Engineer: Which surface does this antibody Fv cover on its target, the putative damage-inducible protein DinB from Armatimonas rosea?

The target sequence is: MLATLTAGLSEEQLNFTAGPERFTVREVVAHMADLEEVFLERLQRTVAEDEPFLPDWDEDQAALDNHYAQSALAETLARFTAHRASVLAFLAALPPAAWHRTSLRQDKRCDLLGMAAILLGHDGYHLKQLVEYREQILAGAVS

The starting antibody is: VH: EVQLLESGGGLVQPGGSLRLSCAASGFDIIDYKMNWVRQAPGKGLEWVSSISSFSGSTYYADSVKGRFTISRDNSKNTLYLQMNSLRAEDTAVYYCAGTLHFRGMSVWGQGTTVTVSS VL: DIQMTQSPSSLSASVGDRVTITCRSSQRIQRRTNWYQQKPGKAPKLLIFVITRLYSGVPSRFRGSGSETDFTLTISGLQPEDSATYYCQQQDYFGITFGGGTKVEIK

Folding the sequences together gives this model.
């Protein structure tokens, strides 16, 4: 779906944003790729360790350090696709009991099922964002 | 238009409690790191607390840890600050402010005044 | 916590002057240093983020510079509407710190 939403966009269209401060198309894809990698590590640690403390991820610093504004769509799309495939393979291999294993982030406890639901919700939000961007692009907001 | 509007300030005695609200319009607060920033009379800006987008991670200045709780209700598009065990030094104008990604606090409310005195 | 030491605390200058405000952090900052302008009775306004980037609508006479621990806001060609208090800010992963402010007055 992500590949379809970004297919055929020009360099100028990849820099489209719906608001002056919001991520552009290319930045949203880069963000999603980084997040899939972060969540894969979180899921792996939650299975491998006993109720690990998971540090917060500084997504704002990642956007600066990983140069989202200059990111190449082909590279970030490939990274997202690879990390998503790894997440799906990891989840598919889990024994039923693993889904109830927990981790802590700040003072909040979350089980593996809840972590997967959070990832799906976040990805869904950004996919919806890209649908809205594509609609505005195709309506002539950017050629 | 993008707006933040604080409410809930007032006069309270030391040891008392107040709950501040910040209603957002023109944008969804789930996208933003939301902040409380205060300014005592004649003094500079002091960061109080933040809540991250989506994940809801919370952060507090040392001066308020254990006494203040930041929260939000995304369905009401509203940020909250629960202030307990108030002290005279908590007297200030309290601003809410929004940060999108790494861009600093680009959206500010007009502030609500909290006065803590006997 | 990171401390931001801002200087001078106040200055007085004429229209057209070039003024410089400095901010020093107690620790190295990974590029998230911001600057704000505040006029009496008003909320602060974002001027500059990520050390050098002008926020939308900010006049080009404002310029940010610096790295690691030392940061500077420069106003080239001071205007009457620039009379305000200016704050630097760092945004660390675990917290946010403002400088003490610099009051700029027009002679």
């Amino acid at each position: 779906m992500l590949a379809t939403l970004t297919a055929g966009l020009s360099e100028e269209q990849l820099n489209f944003t719906a608001g002056p401060e919001r991520f552009t198309v290319r930045e949203v894809v880069a963000h999603m790729a980084d997040l899939e990698e972060v969540f894969l590590e979180r899921l792996q640690r939650t299975v491998a360790e006993d109720e690990p403390f998971l540090p917060d991820w500084d997504e704002d610093q990642a956007a600066l350090d990983n140069h989202y504004a200059q990111s190449a769509l082909a590279e970030t799309l490939a990274r997202f696709t690879a990390h998503r495939a790894s997440v799906l393979a990891f989840l598919a291999a889990l024994p039923p009991a693993a889904w109830h294993r927990t981790s802590l982030r700040q003072d909040k406890r979350c089980d593996l099922l809840g972590m997967a639901a959070i990832l799906l919700g976040h990805d869904g939000y950004h996919l919806k964002q890209l649908v809205e961007y594509r609609e505005q692009i195709l309506a002539g907001a950017v050629s | 238009e993008v707006q933040l509007l604080e409410s809930g300030g007032g006069l309270v005695q030391p040891g008392g409690s107040l709950r501040l609200s910040c209603a957002a319009s023109g944008f969804d607060i789930i996208d933003y790191k939301m902040n409380w920033v205060r300014q005592a009379p004649g003094k500079g800006l002091e960061w109080v607390s933040s809540i991250s987008s989506f994940s809801g991670s919370t952060y507090y200045a040392d001066s308020v840890k254990g006494r203040f709780t930041i929260s939000r209700d995304n369905s009401k598009n509203t940020l909250y600050l629960q202030m307990n065990s108030l002290r005279a030094e908590d007297t200030a104008v309290y601003y809410c402010a929004g940060t999108l990604h790494f861009r600093g606090m680009s959206v500010w409310g007009q502030g609500t005044t909290v006065t803590v005195s006997s | 916590d990171i401390q931001m030491t801002q200087s001078p605390s106040s200055l007085s200058a004429s229209v057209g002057d070039r003024v410089t405000i400095t901010c020093r952090s107690s620790q190295r900052i990974q590029r998230r240093t911001n600057w704000y302008q505040q006029k009496p009775g008003k909320a602060p306004k974002l001027l500059i983020f990520v050390i050098t980037r002008l926020y939308s609508g900010v006049p080009s006479r404002f310029r940010g510079s610096g790295s690691e621990t030392d940061f500077t806001l420069t106003i080239s060609g001071l205007q009457p509407e620039d009379s305000a208090t200016y704050y630097c800010q760092q945004q660390d992963y675990f917290g946010i710190t403002f400088g003490g402010g610099t009051k700029v007055e027009i002679k």

Analyst: It covers loops around target E21 and D56, helical patches around L64 and Y125, and a strand at R105. Numbering is sequential along each chain, with no antibody scheme. All the structures and outcomes here are computed predictions, not measurements.

Engineer: With the starting design as the baseline, what does heavy H101N do?

Analyst: It is predicted to be severely damaging. The histidine rests against target F23, while the mutant has no reliable placement on the target, so its contacts cannot tell us why.

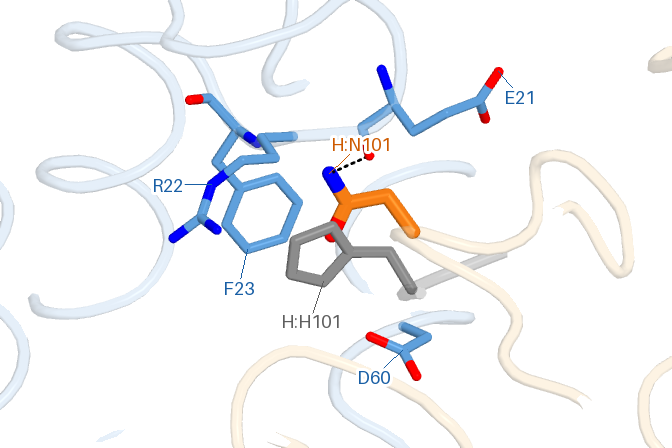
Heavy H101N, with the old side chain gray, the new one orange, and target E21, R22, F23 and D60 blue. The close-ups each come from a single predicted structure, whose polar contacts are dashed; the text goes by what most predictions agree on, which may be fewer bonds.

Engineer: And heavy S106K?

Analyst: Computed binding goes down sharply, leaving no trustworthy pose. The serine hydrogen-bonds to target E21. Lysine complements that charge, but may be too long for the space.

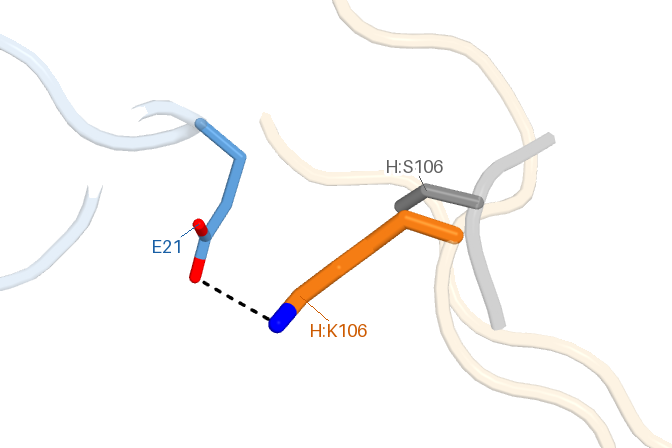
Heavy S106K beside target E21.

Engineer: What about heavy S57H?

Analyst: It comes out far behind in the prediction. Serine hydrogen-bonds to target D56 and R105, whereas the mutant's position is uncertain. A bulky ring may crowd this polar spot.

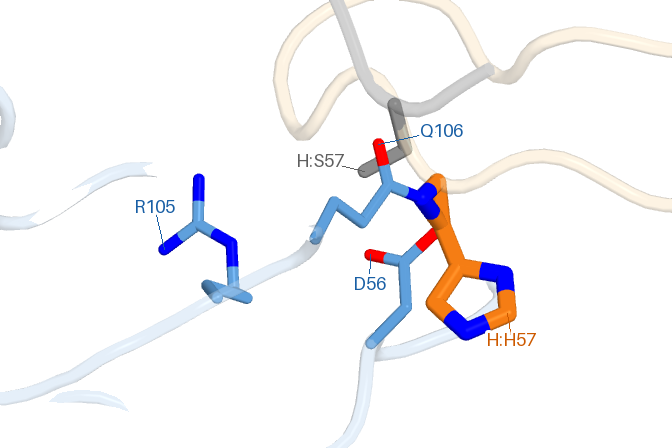
Heavy S57H with target D56, R105 and Q106.

Engineer: How does light R31L fare?

Analyst: The modelled interface improves, and this becomes the baseline. Arginine lies against target L64 and forms a salt bridge with D65. Leucine keeps only the L64 contact, and light Y93 loses its hold on target W57. A compact nonpolar neighbour may suit target L64 well enough to outweigh those losses.

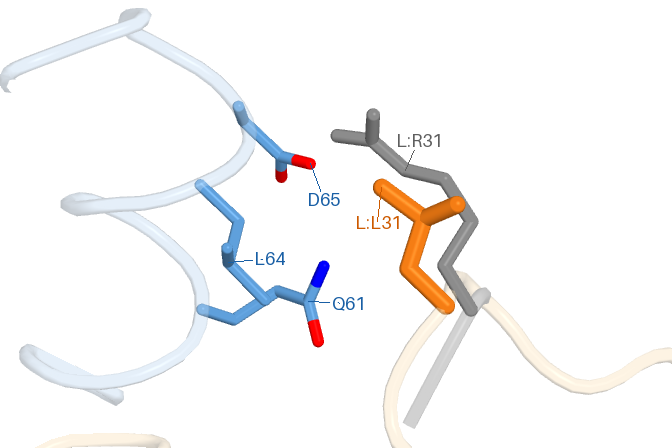
Light R31L with target Q61, L64 and D65.

Engineer: What happens with heavy S57N + light Y93N?

Analyst: The pair is predicted to be tolerated, with no gain, so the baseline stays. Heavy N57 keeps the hydrogen bond to target D56 and contact with Q106, but drops the bond to R105. Light N93 gives up target D56 and D58, while heavy Y59 and light F94 settle against D56, perhaps compensating.

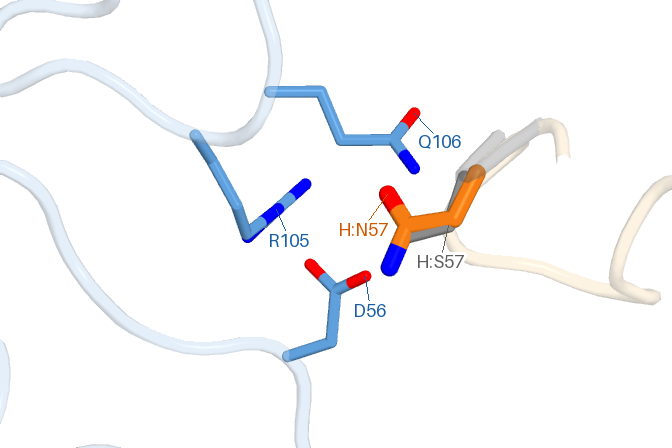
Heavy S57N with target D56, R105 and Q106.

Engineer: And heavy H101N on this baseline?

Analyst: Again the modelled interface deteriorates badly. Histidine touches target F23, and with asparagine no dependable complex emerges.

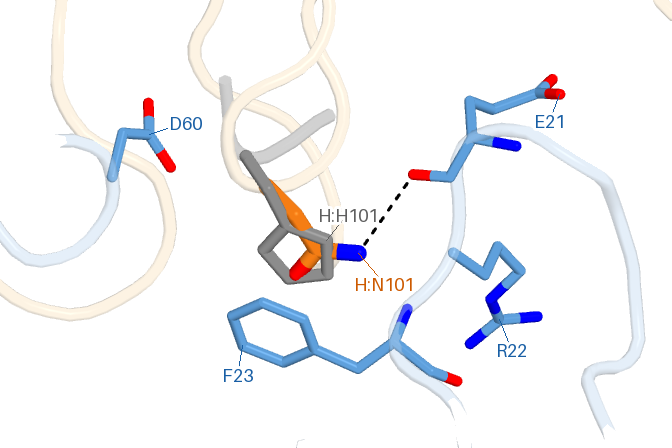
Heavy H101N near target E21, R22, F23 and D60.

Engineer: What does heavy S57R do?

Analyst: It is expected to reduce affinity greatly. Serine bonds to target D56 and R105 and touches Q106; the mutant cannot be placed with confidence. Since histidine also fares badly and asparagine is tolerated in a pair, size is a plausible limit.

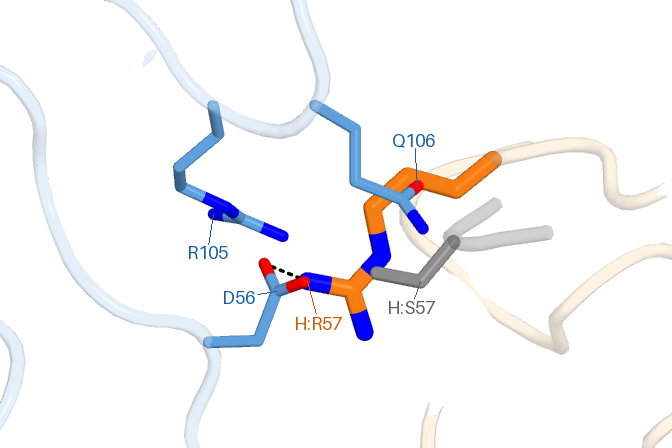
Heavy S57R with target D56, R105 and Q106.

Engineer: How about heavy F54L?

Analyst: On this baseline, computed binding goes down steeply. The phenylalanine ring sits against target H122 and Y125. The mutant yields no credible arrangement, so whether leucine can fill that space remains open.

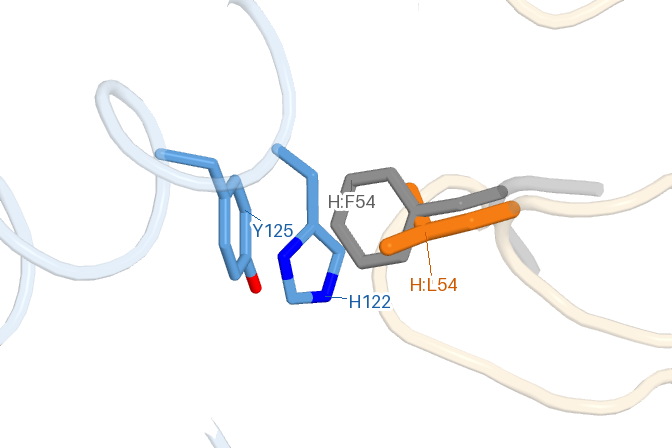
Heavy F54L beside target H122 and Y125.

Engineer: And heavy R103H?

Analyst: That replacement is predicted to be advantageous, and it joins light R31L in the baseline. Both side chains lean on target E21 and hydrogen-bond to its backbone, so the contacts do not explain the gain.

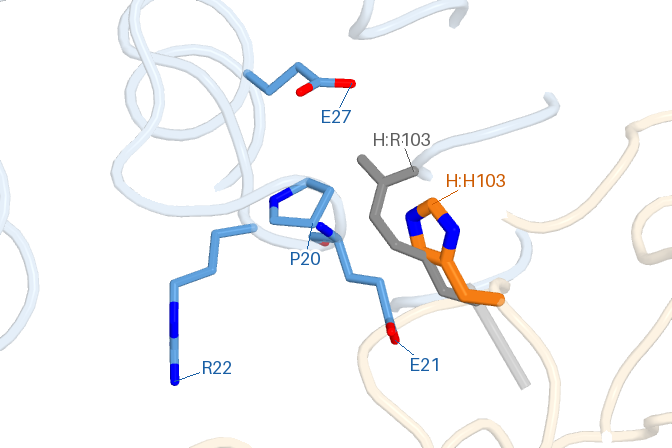
Heavy R103H with target P20, E21, R22 and E27.

Engineer: What comes of heavy F102Y?

Analyst: It comes out about level in the prediction and is not kept. Either ring covers target A63 and L64, suggesting the hydroxyl adds little. Elsewhere, light R32 gains a salt bridge to target D60, and heavy S55 loses its backbone hydrogen bond to target R105.

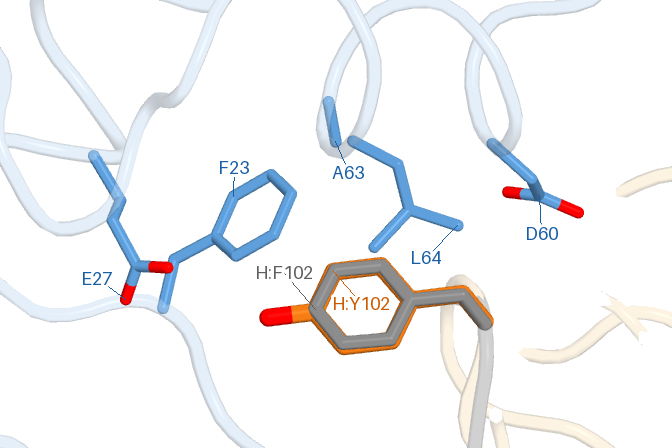
Heavy F102Y with target F23, E27, D60, A63 and L64.

Engineer: What about heavy H101N with heavy H103 in place?

Analyst: It is predicted to be damaging, though less drastically, and the baseline holds. Asparagine keeps the target F23 contact and adds a hydrogen bond to the E21 backbone, but heavy D31 no longer packs against target Y125. Histidine's ring may simply be the better partner for target F23.

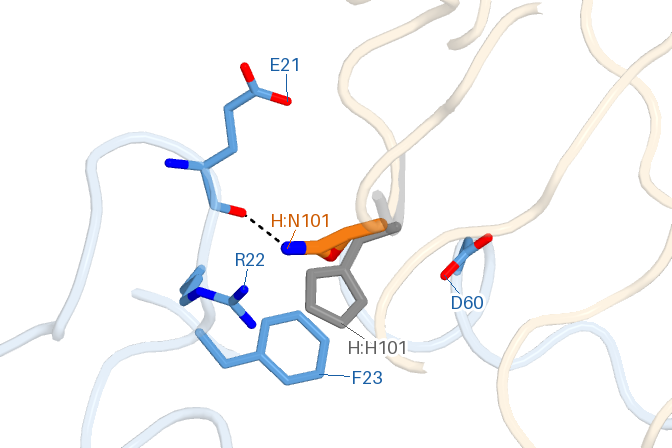
Heavy H101N among target E21, R22, F23 and D60.

Engineer: And light Y93F + light F94H?

Analyst: Computed binding is essentially unchanged, so neither is carried forward. Light position 93 shifts from target D58 and D60 to D56 and D58, while light H94 loses phenylalanine's contacts with D56 and D58. One ring may be covering for the other.

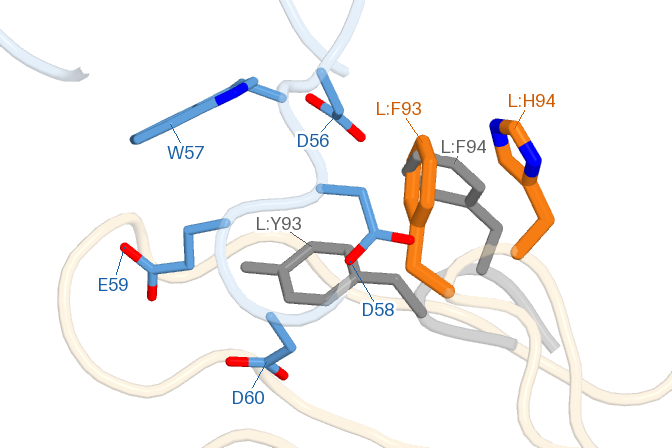
Light Y93F + light F94H with target D56, W57, D58, E59 and D60.

Engineer: How does heavy L100M + light Q30H do?

Analyst: The pair is expected to enhance affinity, and both enter the baseline. Methionine lies against target E21 and R22, as leucine does. Light H30 retains the backbone hydrogen bond to target Q61, but loses glutamine's packing there and its bond to D65.

Elsewhere, heavy Y59 gains packing with target D56, heavy H101 with target R22, and light F94 with target W57, while heavy S57 loses its bond to target D56. Closer overall packing may explain the gain, but neither replacement can be credited alone.

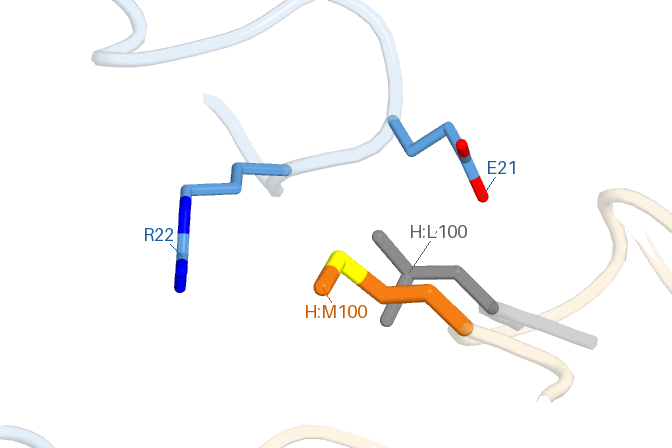
Heavy L100M beside target E21 and R22.

Engineer: What about heavy F54L + light G95T?

Analyst: The modelled interface holds roughly steady, and the baseline stays. Leucine meets target H122 and Y125 as phenylalanine does, and light position 95 makes no lasting contact either way. Heavy I30 now touches target Y125, light R32 bridges to target D60, and light H30 loses its bond to target Q61. So the ring seems dispensable here, though the tolerance could come from light G95T or the changed baseline.

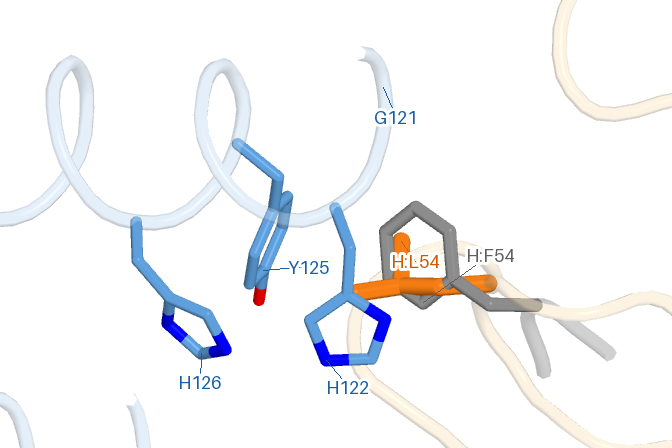
Heavy F54L with target G121, H122, Y125 and H126.

Engineer: And heavy S55E?

Analyst: It is predicted to be tolerated without benefit, and is not adopted. Serine's backbone hydrogen bond to target R105 gives way to salt bridges with R42 and R105 and packing against F39 and R105. Heavy S53 and light H30 also gain contacts, while heavy Y59 and H101 lose some packing. Those losses, or the cost of stripping water from charges, may cancel the gains.

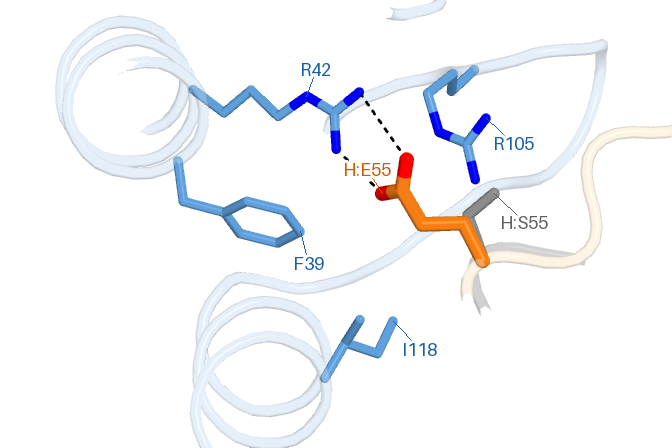
Heavy S55E with target F39, R42, R105 and I118.

Engineer: Which design is best overall?

Analyst: Light R31L + heavy R103H + heavy L100M + light Q30H comes out far ahead of the start in the prediction. Its sequence is: VH: EVQLLESGGGLVQPGGSLRLSCAASGFDIIDYKMNWVRQAPGKGLEWVSSISSFSGSTYYADSVKGRFTISRDNSKNTLYLQMNSLRAEDTAVYYCAGTMHFHGMSVWGQGTTVTVSS VL: DIQMTQSPSSLSASVGDRVTITCRSSQRIHLRTNWYQQKPGKAPKLLIFVITRLYSGVPSRFRGSGSETDFTLTISGLQPEDSATYYCQQQDYFGITFGGGTKVEIK

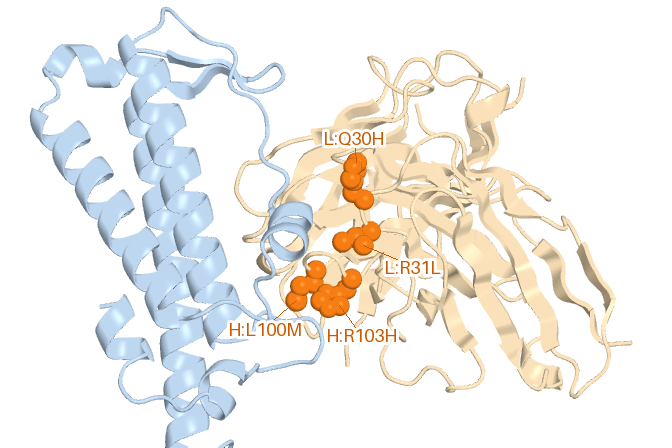
The whole final complex, with the target pale blue, the binder pale orange, and side chains that differ from the start as orange spheres.

Engineer: So what does this target want from a binder?

Analyst: The predictions favor nonpolar packing around target L64, supplied by light L31, light V50 and an aromatic ring at heavy 102. At the target's E21 to F23 loop, they favor histidines at heavy 101 and 103 and a small hydrogen-bonding serine at heavy 106. Heavy M100 is supported only together with light H30.

Target H122 and Y125 take a hydrophobic side chain at heavy 54, most dependably phenylalanine. Near target D56 and R105, heavy 57 is best kept small and polar, while light F94 covers target D56 to D58. Heavy D31 and light R32 keep salt bridges to target R22 and D58 respectively, though no mutant tests them.

The predictions argue against bulk at heavy 57, lysine at heavy 106 and asparagine at heavy 101, and against assuming that another salt bridge makes a better interface.